User: The target is an ECF-subfamily RNA polymerase sigma-70 factor from Sphingomonadaceae, possibly just one domain. Its helical site mixes greasy side chains with arginines and other polar groups. How does an antibody Fv cover the first without stranding the second?

Target: MLETCSDSAINAENRPSSCGDEAGETKRRLVRTELAYCYQRYRSMATRRLRDEIMADDAMQTFALKALEHFEQLRDAEAVQAWLRRLFEATLIDLGTRCQRDVASGRPNAAEL

Starting Fv: VH: EVQLVESGGGLVQPGGSLRLSCAASEFTISSYAMSWVRQAPGKGLEWVSVIYDLDLTNYADSVKGRFTISRDSSKNTLYLQMNSLRAEDTAVYYCARLQGGDYFDYWGQGTLVTVSS VL: DIQMTQPPSPLFASVGDRVTITCRASQSVNNNLAWYQQKPGKAPKLLIYKASTLQSGVPSRFSGSGSETEFTLTISSLQPDDFATYYCQQYLESPTTFGQGTKVEIK

The two are predicted to dock like this:
């Protein structure tokens, strides 16, 4: 007997969100596991590209937060590395654009760390 | 000065459990990646586990599924829960702080775990 | 996994000697390499990171060089306090791994 979210004819409310929560929890755990496994390699890439340890640490935090915020976009487990790599590249590009804007147009009066 | 003080080691039979603690002072433990590294008697250093920002955790294959790294920011303390202990887990266990998640800039003095019948 | 290999222990030396300890990685680790000193009954102490950057508080007689797969720790003039075991560590990828150690002993 197949026990899936399609059995939701019995539920009174957001039964599909319950099935989505389980699948989403599995995706979240996969993303967390892969981030932890690849952490040192991504940080090394960030440090080489940004040439600034503080910016590299900021990039890693931003990258990890975005990954954990958007984990539902992952289609399947086999795509996790490619998906994380694309997100990482986007994070570095966004950070680099922000730095160029700050230098060229004056600083946005942020209390820099 | 930065200090890390491990405790909770001792003698335990195979299959038993222990929880190691590492009290940190002069820095906030949640602000750094933290690791456990062990050294069997007369042997070299072996990485065991790491906890990064956002509580992202990783483990050596030899302990995966048996050991759990965690921390309690309110107590400024790192933990290693060790279950299903084996003779090959016998070692001095060091708590260590990572700079950038990469290398170990401060180490505790270690706590000895002996797993023996 | 990336294997780190150090020369056989012990390495015998006298106070005042220039001591060179090597470390080889089974594949490139770029400059993601650290060196540690450990004395009997004590925790390891960080000496060098990024292959060549000296940790704050470490005497300047210590230096590191190399990249990719071949790395060297040099003690320019060995002091009595330097008789210890030295470990290299790669931190490019998980699992982070150490060499087996090179013990520097009095000749």
């Amino acid at each position: 007997m197949l026990e899936t979210c399609s059995d939701s004819a019995i539920n009174a409310e957001n039964r599909p969100s319950s099935c989505g929560d389980e699948a989403g929890e599995t995706k979240r755990r996969l993303v967390r596991t892969e981030l932890a496994y690849c952490y040192q390699r991504y940080r090394s890439m960030a440090t080489r590209r940004l040439r600034d340890e503080i910016m590299a640490d900021d990039a890693m935090q931003t990258f990890a937060l975005k990954a954990l915020e958007h984990f539902e976009q992952l289609r399947d487990a086999e795509a996790v590395q490619a998906w994380l790599r694309r997100l990482f590249e986007a994070t570095l590009i966004d950070l680099g654009t922000r730095c160029q804007r700050d230098v060229a147009s004056g600083r946005p009066n942020a209390a820099e760390l | 000065e930065v200090q890390l003080v491990e405790s909770g080691g001792g003698l335990v039979q195979p299959g038993g459990s222990l929880r190691l603690s590492c009290a940190a002072s002069e820095f906030t433990i949640s602000s750094y990646a933290m690791s456990w590294v062990r050294q069997a008697p007369g042997k070299g250093l072996e990485w065991v586990s790491v906890i990064y920002d956002l509580d992202l955790t990783n483990y050596a294959d030899s302990v995966k599924g048996r050991f759990t790294i965690s921390r309690d920011s309110s107590k400024n303390t790192l933990y290693l829960q060790m279950n299903s202990l084996r003779a090959e887990d016998t070692a001095v266990y060091y708590c260590a702080r990572l700079q950038g998640g990469d290398y170990f800039d401060y180490w505790g003095q270690g706590t000895l775990v002996t797993v023996s019948s | 996994d990336i294997q780190m290999t150090q020369p056989p222990s012990p390495l015998f030396a006298s106070v005042g000697d220039r001591v060179t300890i090597t470390c080889r990685a089974s594949q490139s680790v770029n400059n993601n390499l650290a060196w540690y000193q450990q004395k009997p009954g004590k925790a390891p102490k960080l000496l060098i990171y990024k292959a060549s950057t000296l940790q704050s508080g470490v005497p300047s007689r210590f230096s590191g060089s190399g990249s990719e797969t071949e790395f060297t720790l040099t003690i320019s003039s060995l002091q009595p306090d330097d008789f210890a075991t030295y470990y290299c560590q790669q931190y490019l990828e998980s699992p982070t791994t150490f060499g087996q150690g090179t013990k520097v002993e009095i000749k």

Advisor: Each swap tests that balance. All structures and effects here come from comparing computed models, not from measurement. Numbering is sequential along each chain; binder residues carry VH or VL, and unlabelled ones are the target's.

User: VH D55 hydrogen-bonds to R32 through its backbone. Does VH D55M hold the target more firmly?

Advisor: No, far less firmly, by prediction, with no reliable pose. A backbone bond doesn't explain that; perhaps the loop prefers a short, polar side chain.

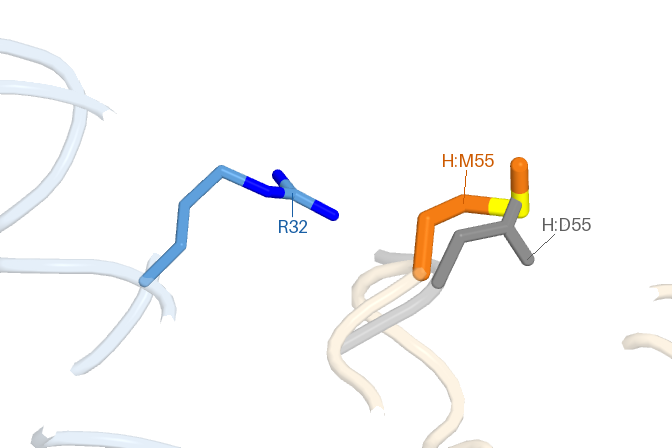
VH D55M near R32, with the old side chain gray, the new orange and target residues blue. Here and below, any dashes link polar atoms that lie close in one sampled model; some don't hold up in repeat predictions, and the text doesn't count them.

User: VL Y91 grazes Q40, and VL S94 rests on Y37. What's your verdict on VL Y91M/S94F?

Advisor: Strongly unfavourable; predicted binding falls and the pose becomes uncertain. Phenylalanine may crowd Y37, but either swap could be responsible.

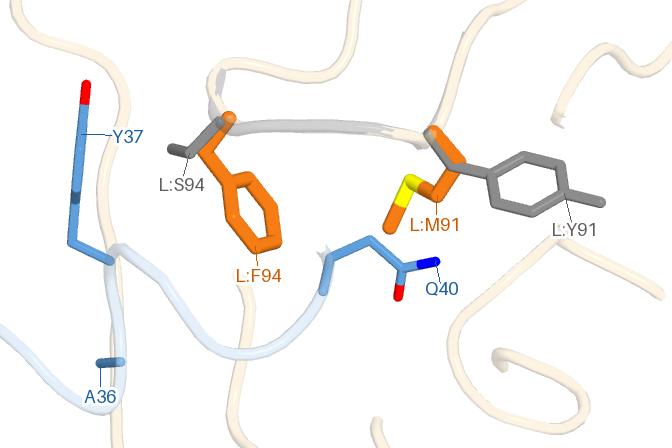
VL Y91M/S94F near A36, Y37 and Q40.

User: VH Y52 lies against A36 and Y39, while VL E93 salt-bridges R41. Is VH Y52T/VL E93W an upgrade or a downgrade?

Advisor: A large predicted downgrade, without a trustworthy pose. Removing a packing ring and a charge partner together leaves the blame unassigned.

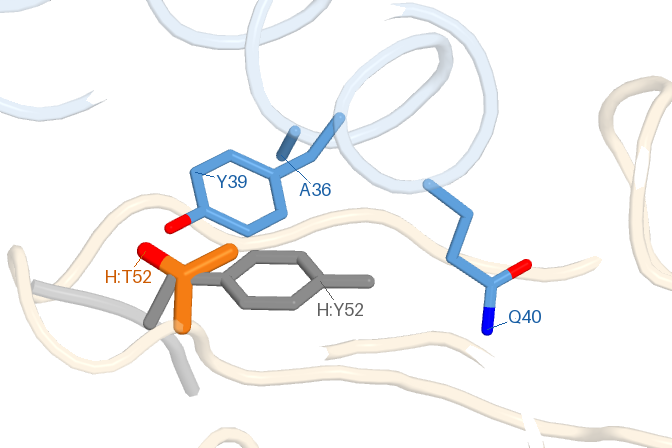
VH Y52T near A36, Y39 and Q40.

User: VH N58 only brushes A36 and Y37, as VL Y91 does Q40. Does VH N58L/VL Y91F tighten the hold?

Advisor: Yes, in the model, and it becomes the working design. VH L58 packs against A36 and Y37, while VL F91 still skims Q40. The pose shifts: VL S94 hydrogen-bonds to Y37's backbone, and VL K50 nears the like-charged R43. Better nonpolar contact may help, though neither swap is isolated.

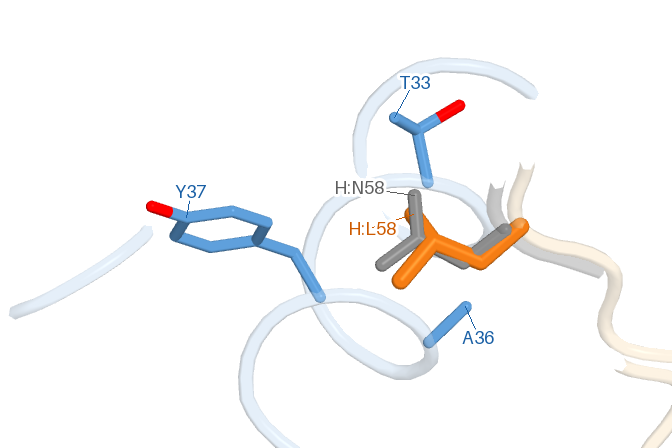
VH N58L near T33, A36 and Y37.

User: How would you judge VH Y52E, replacing the ring on A36 and Y39?

Advisor: Very unfavourable; expected binding drops, and no dependable pose emerges. A carboxylate probably cannot replace the ring's broad packing face.

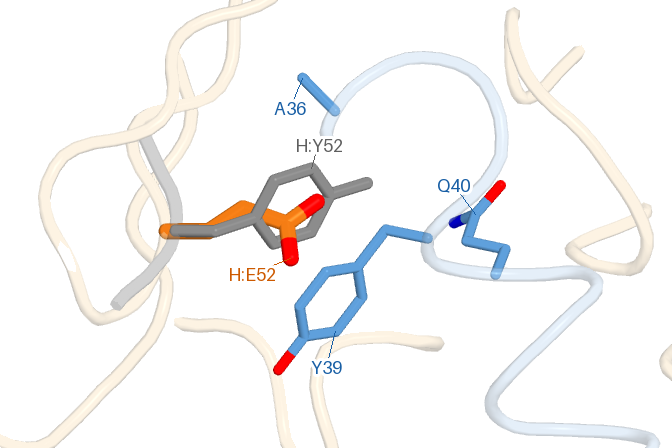
VH Y52E near A36, Y39 and Q40.

User: VH L56 sits against R32 and L35. Is changing it along with that ring, in VH Y52I/L56V, a step up or down?

Advisor: A long step down in the prediction, with placement unresolved. Both remain hydrophobic, so shape and size may matter too.

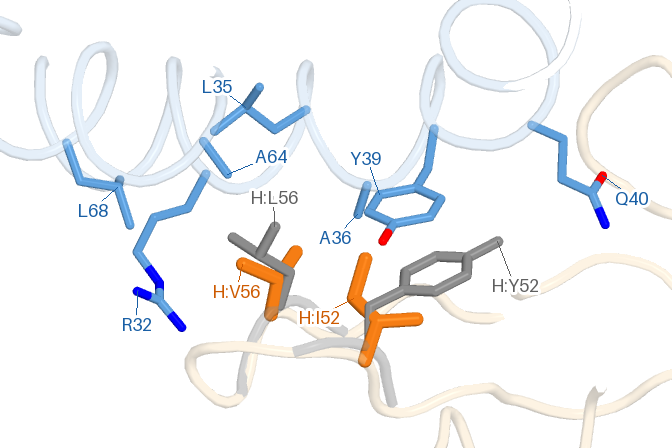
VH Y52I/L56V near R32, L35, A36 and Y39.

User: VH D53 hydrogen-bonds to Q61. Does VH D53H give a firmer grip than the working design?

Advisor: Yes, a firmer predicted grip, so this candidate carries forward. Histidine hydrogen-bonds to Y39 and packs against Y39, M60, Q61 and A64. A largely neutral ring probably suits this partly nonpolar patch better than a charge.

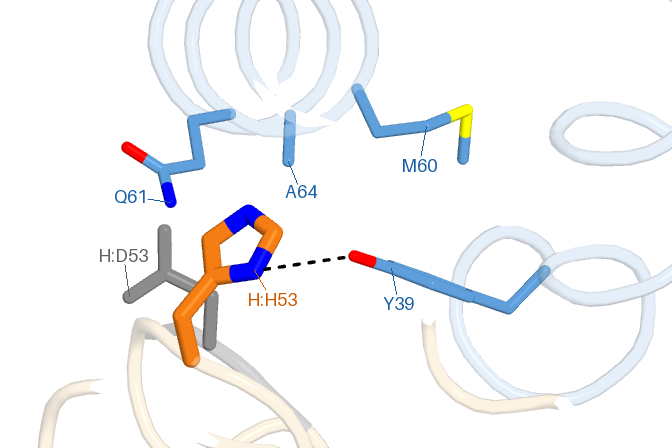
VH D53H near Y39, M60, Q61 and A64.

User: VH L58 covers A36 and Y37; VL S94 touches Y37 and bonds to its backbone. Your verdict on VH L58D/VL S94P?

Advisor: Strongly unfavourable; computed binding falls, leaving no convincing pose. Aspartate brings charge to a nonpolar patch, and proline cannot donate a hydrogen bond. Either could hurt.

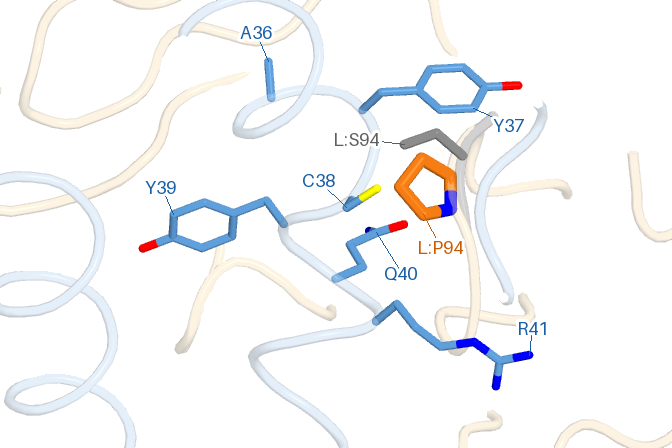
VL S94P near A36, Y37, Q40 and R41.

User: VH L56 meets R32 and L35, and VL N30 hardly reaches R48. Upgrade or downgrade for VH L56I/VL N30Y?

Advisor: A predicted downgrade. VH I56 touches L35, A36 and L68 but leaves R32, and VH H53 loses M60. VL Y30 stays marginal. Isoleucine's earlier branching may fit less well.

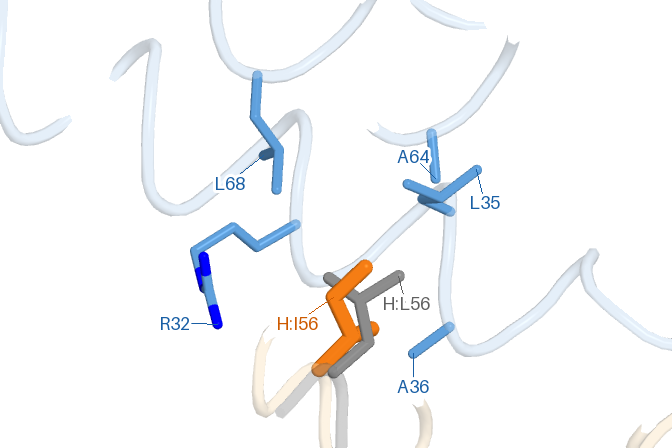
VH L56I near R32, L35, A36 and L68.

User: Is the target held more firmly with VL S94R, replacing the serine bonded to Y37?

Advisor: No, much less firmly in the model, which finds no reliable pose. Arginine may be too long here, or repelled by R41.

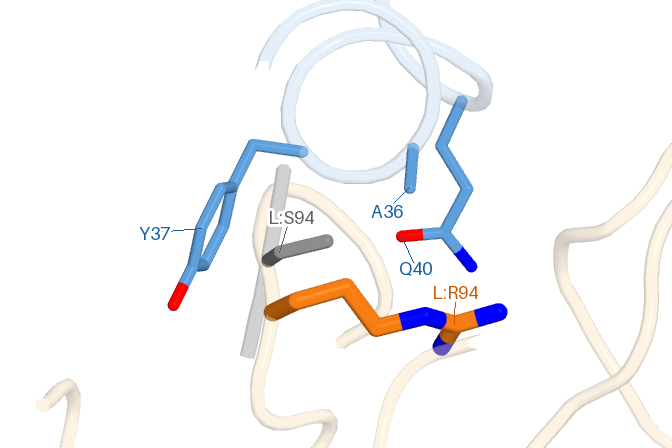
VL S94R near A36, Y37 and Q40.

User: VH L54 contacts A64, L65 and L68, its backbone bonding to R32. VH D102 salt-bridges R43. How does VH L54Y/D102Q rate?

Advisor: Favourable; predicted binding rises, making this the working design. VH Y54 keeps those contacts, adds packing on Q61 and hydrogen-bonds to its backbone. VH Q102 merely leans on R43, and VH H53 loses Y39 and M60. The larger ring may outweigh those losses, though the swaps aren't separated.

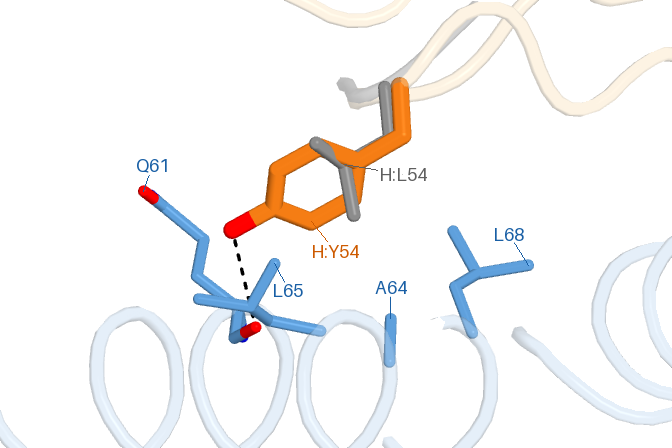
VH L54Y near Q61, A64, L65 and L68.

User: VH L56 now touches R32, L35 and L68, and VH G101's backbone bonds to Q40. Is VH L56I/G101N a step up or down?

Advisor: Down, by prediction. Isoleucine again trades R32 for A36, while VH N101 packs on Y39 without the Q40 bond. VL L92 gains a backbone bond to S44, but VL N32 and VL S94 lose their hydrogen bonds, and VH Y52 leaves A36. Both isoleucine candidates fall behind, suggesting leucine fits better, though neither isolates it.

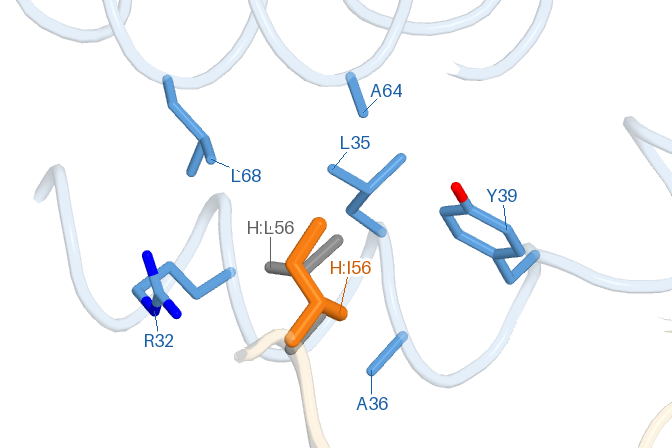
VH L56I near R32, L35, A36 and L68.

User: VH L58 covers A36 and Y37, and VL N32 hydrogen-bonds to S44. Does VH L58A/VL N32K bind more firmly?

Advisor: No, about as firmly in the model, so the working design stands. Alanine keeps only A36, lysine just packs on S44, and VL S94 exchanges its Y37 bond for one to Q40. Both positions seem tolerant, unless the effects cancel.

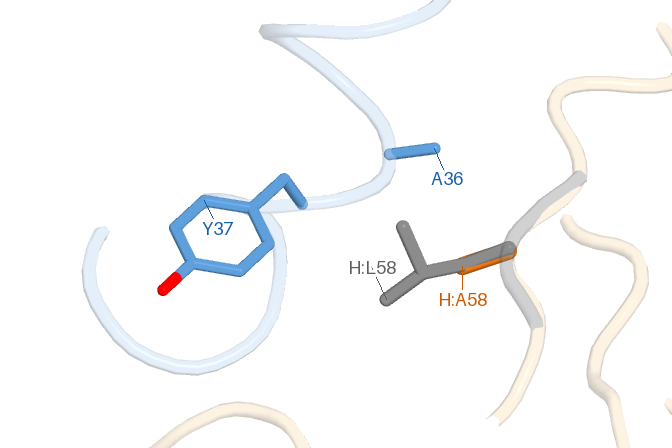
VH L58A near A36 and Y37.

User: What about VH Y54F, where the tyrosine bonds to Q61's backbone and packs on Q61, A64, L65 and L68?

Advisor: Neutral; predicted binding is about flat, and tyrosine stays. Only the Q61 hydrogen bond disappears, suggesting the ring matters more than its hydroxyl.

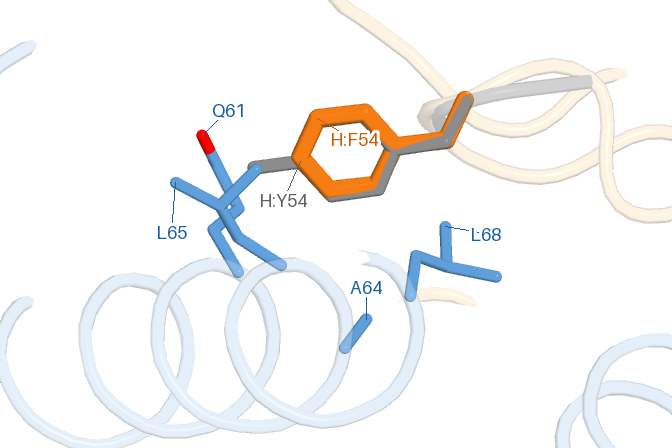
VH Y54F near Q61, A64, L65 and L68.

User: Is VH Y52N/D55R an upgrade or a downgrade, given the old residues' packing on A36 and Y39 and backbone bond to R32?

Advisor: A severe predicted downgrade, with no credible pose. Losing the ring could suffice, and arginine beside R32 may add repulsion.

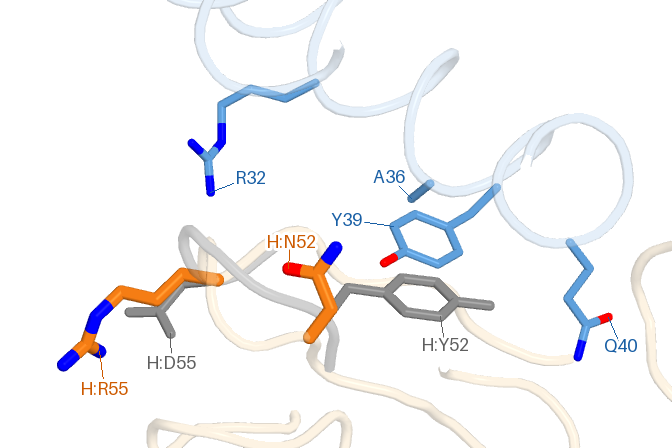
VH Y52N/D55R near R32, A36, Y39 and Q40.

User: VL S94 bonds to Y37, while VL T96 scarcely meets Q40. Does VL S94N/T96L strengthen the hold?

Advisor: No, the modelled hold is similar, so neither swap is kept. Asparagine bonds to A36's backbone instead, leucine packs on Q40, and VH Y52 gains a hydrogen bond to Q40. Another small polar residue apparently fits at VL 94.

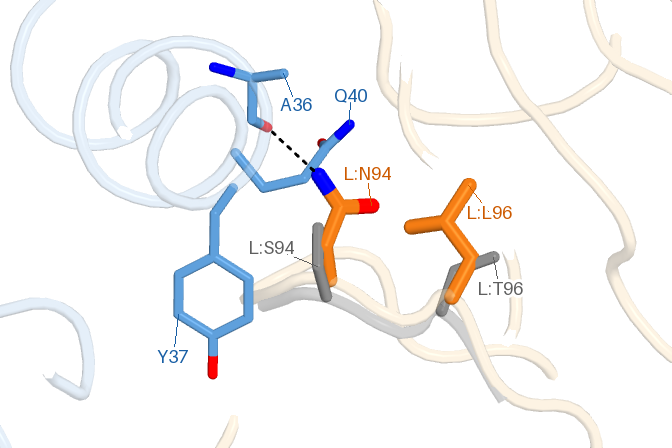
VL S94N/T96L near A36, Y37 and Q40.

User: VH D55 and VL L92 make backbone bonds to R32 and R41 respectively, and the leucine also packs on R41. Your verdict on VH D55T/VL L92V?

Advisor: Neutral; expected binding barely moves, and the working design stays. Both backbone bonds survive, though valine loses the packing. Threonine's tolerance suggests VH 55 needs no negative charge.

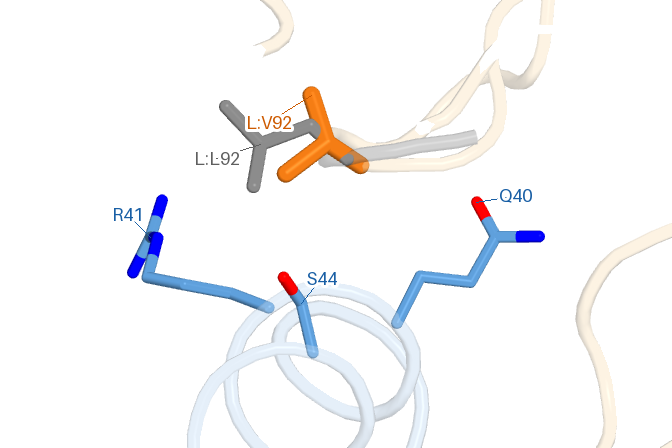
VL L92V near Q40, R41 and S44.

User: Which design comes out best?

Advisor: The one carrying VH D53H/L54Y/N58L/D102Q and VL Y91F, predicted to bind far better than the start, with a confidently modelled interface.

Final Fv: VH: EVQLVESGGGLVQPGGSLRLSCAASEFTISSYAMSWVRQAPGKGLEWVSVIYHYDLTLYADSVKGRFTISRDSSKNTLYLQMNSLRAEDTAVYYCARLQGGQYFDYWGQGTLVTVSS VL: DIQMTQPPSPLFASVGDRVTITCRASQSVNNNLAWYQQKPGKAPKLLIYKASTLQSGVPSRFSGSGSETEFTLTISSLQPDDFATYYCQQFLESPTTFGQGTKVEIK

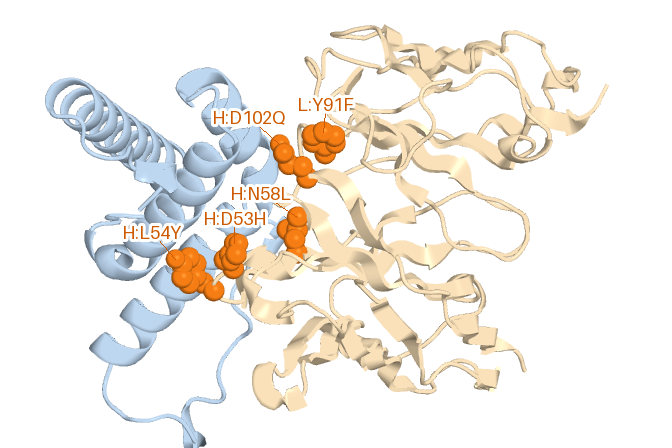
The final complex, with the target pale blue, the binder pale orange and changed side chains as orange spheres.

User: So what does this target want?

Advisor: The predictions favor an interface built around VH's second hypervariable loop: tyrosine at VH 52 against A36 and Y39, histidine at VH 53 by Q61, and an aromatic ring at VH 54 over A64, L65 and L68. They also favor a short polar residue at VH 55, leucine at VH 56 and a nonpolar side chain at VH 58.

Alongside, the best model keeps a small polar residue at VL 94, VL L92's backbone bond to R41, and salt bridges from VL E93 to R41 and VL K50 to E53. The R43 salt bridge appears dispensable.

The predictions argue against replacing VH Y52, long side chains at VH 55 and bulk at VL 94. Less certainly, since these swaps come paired, they disfavor proline at VL 94, charge at VH 58 and isoleucine or valine at VH 56.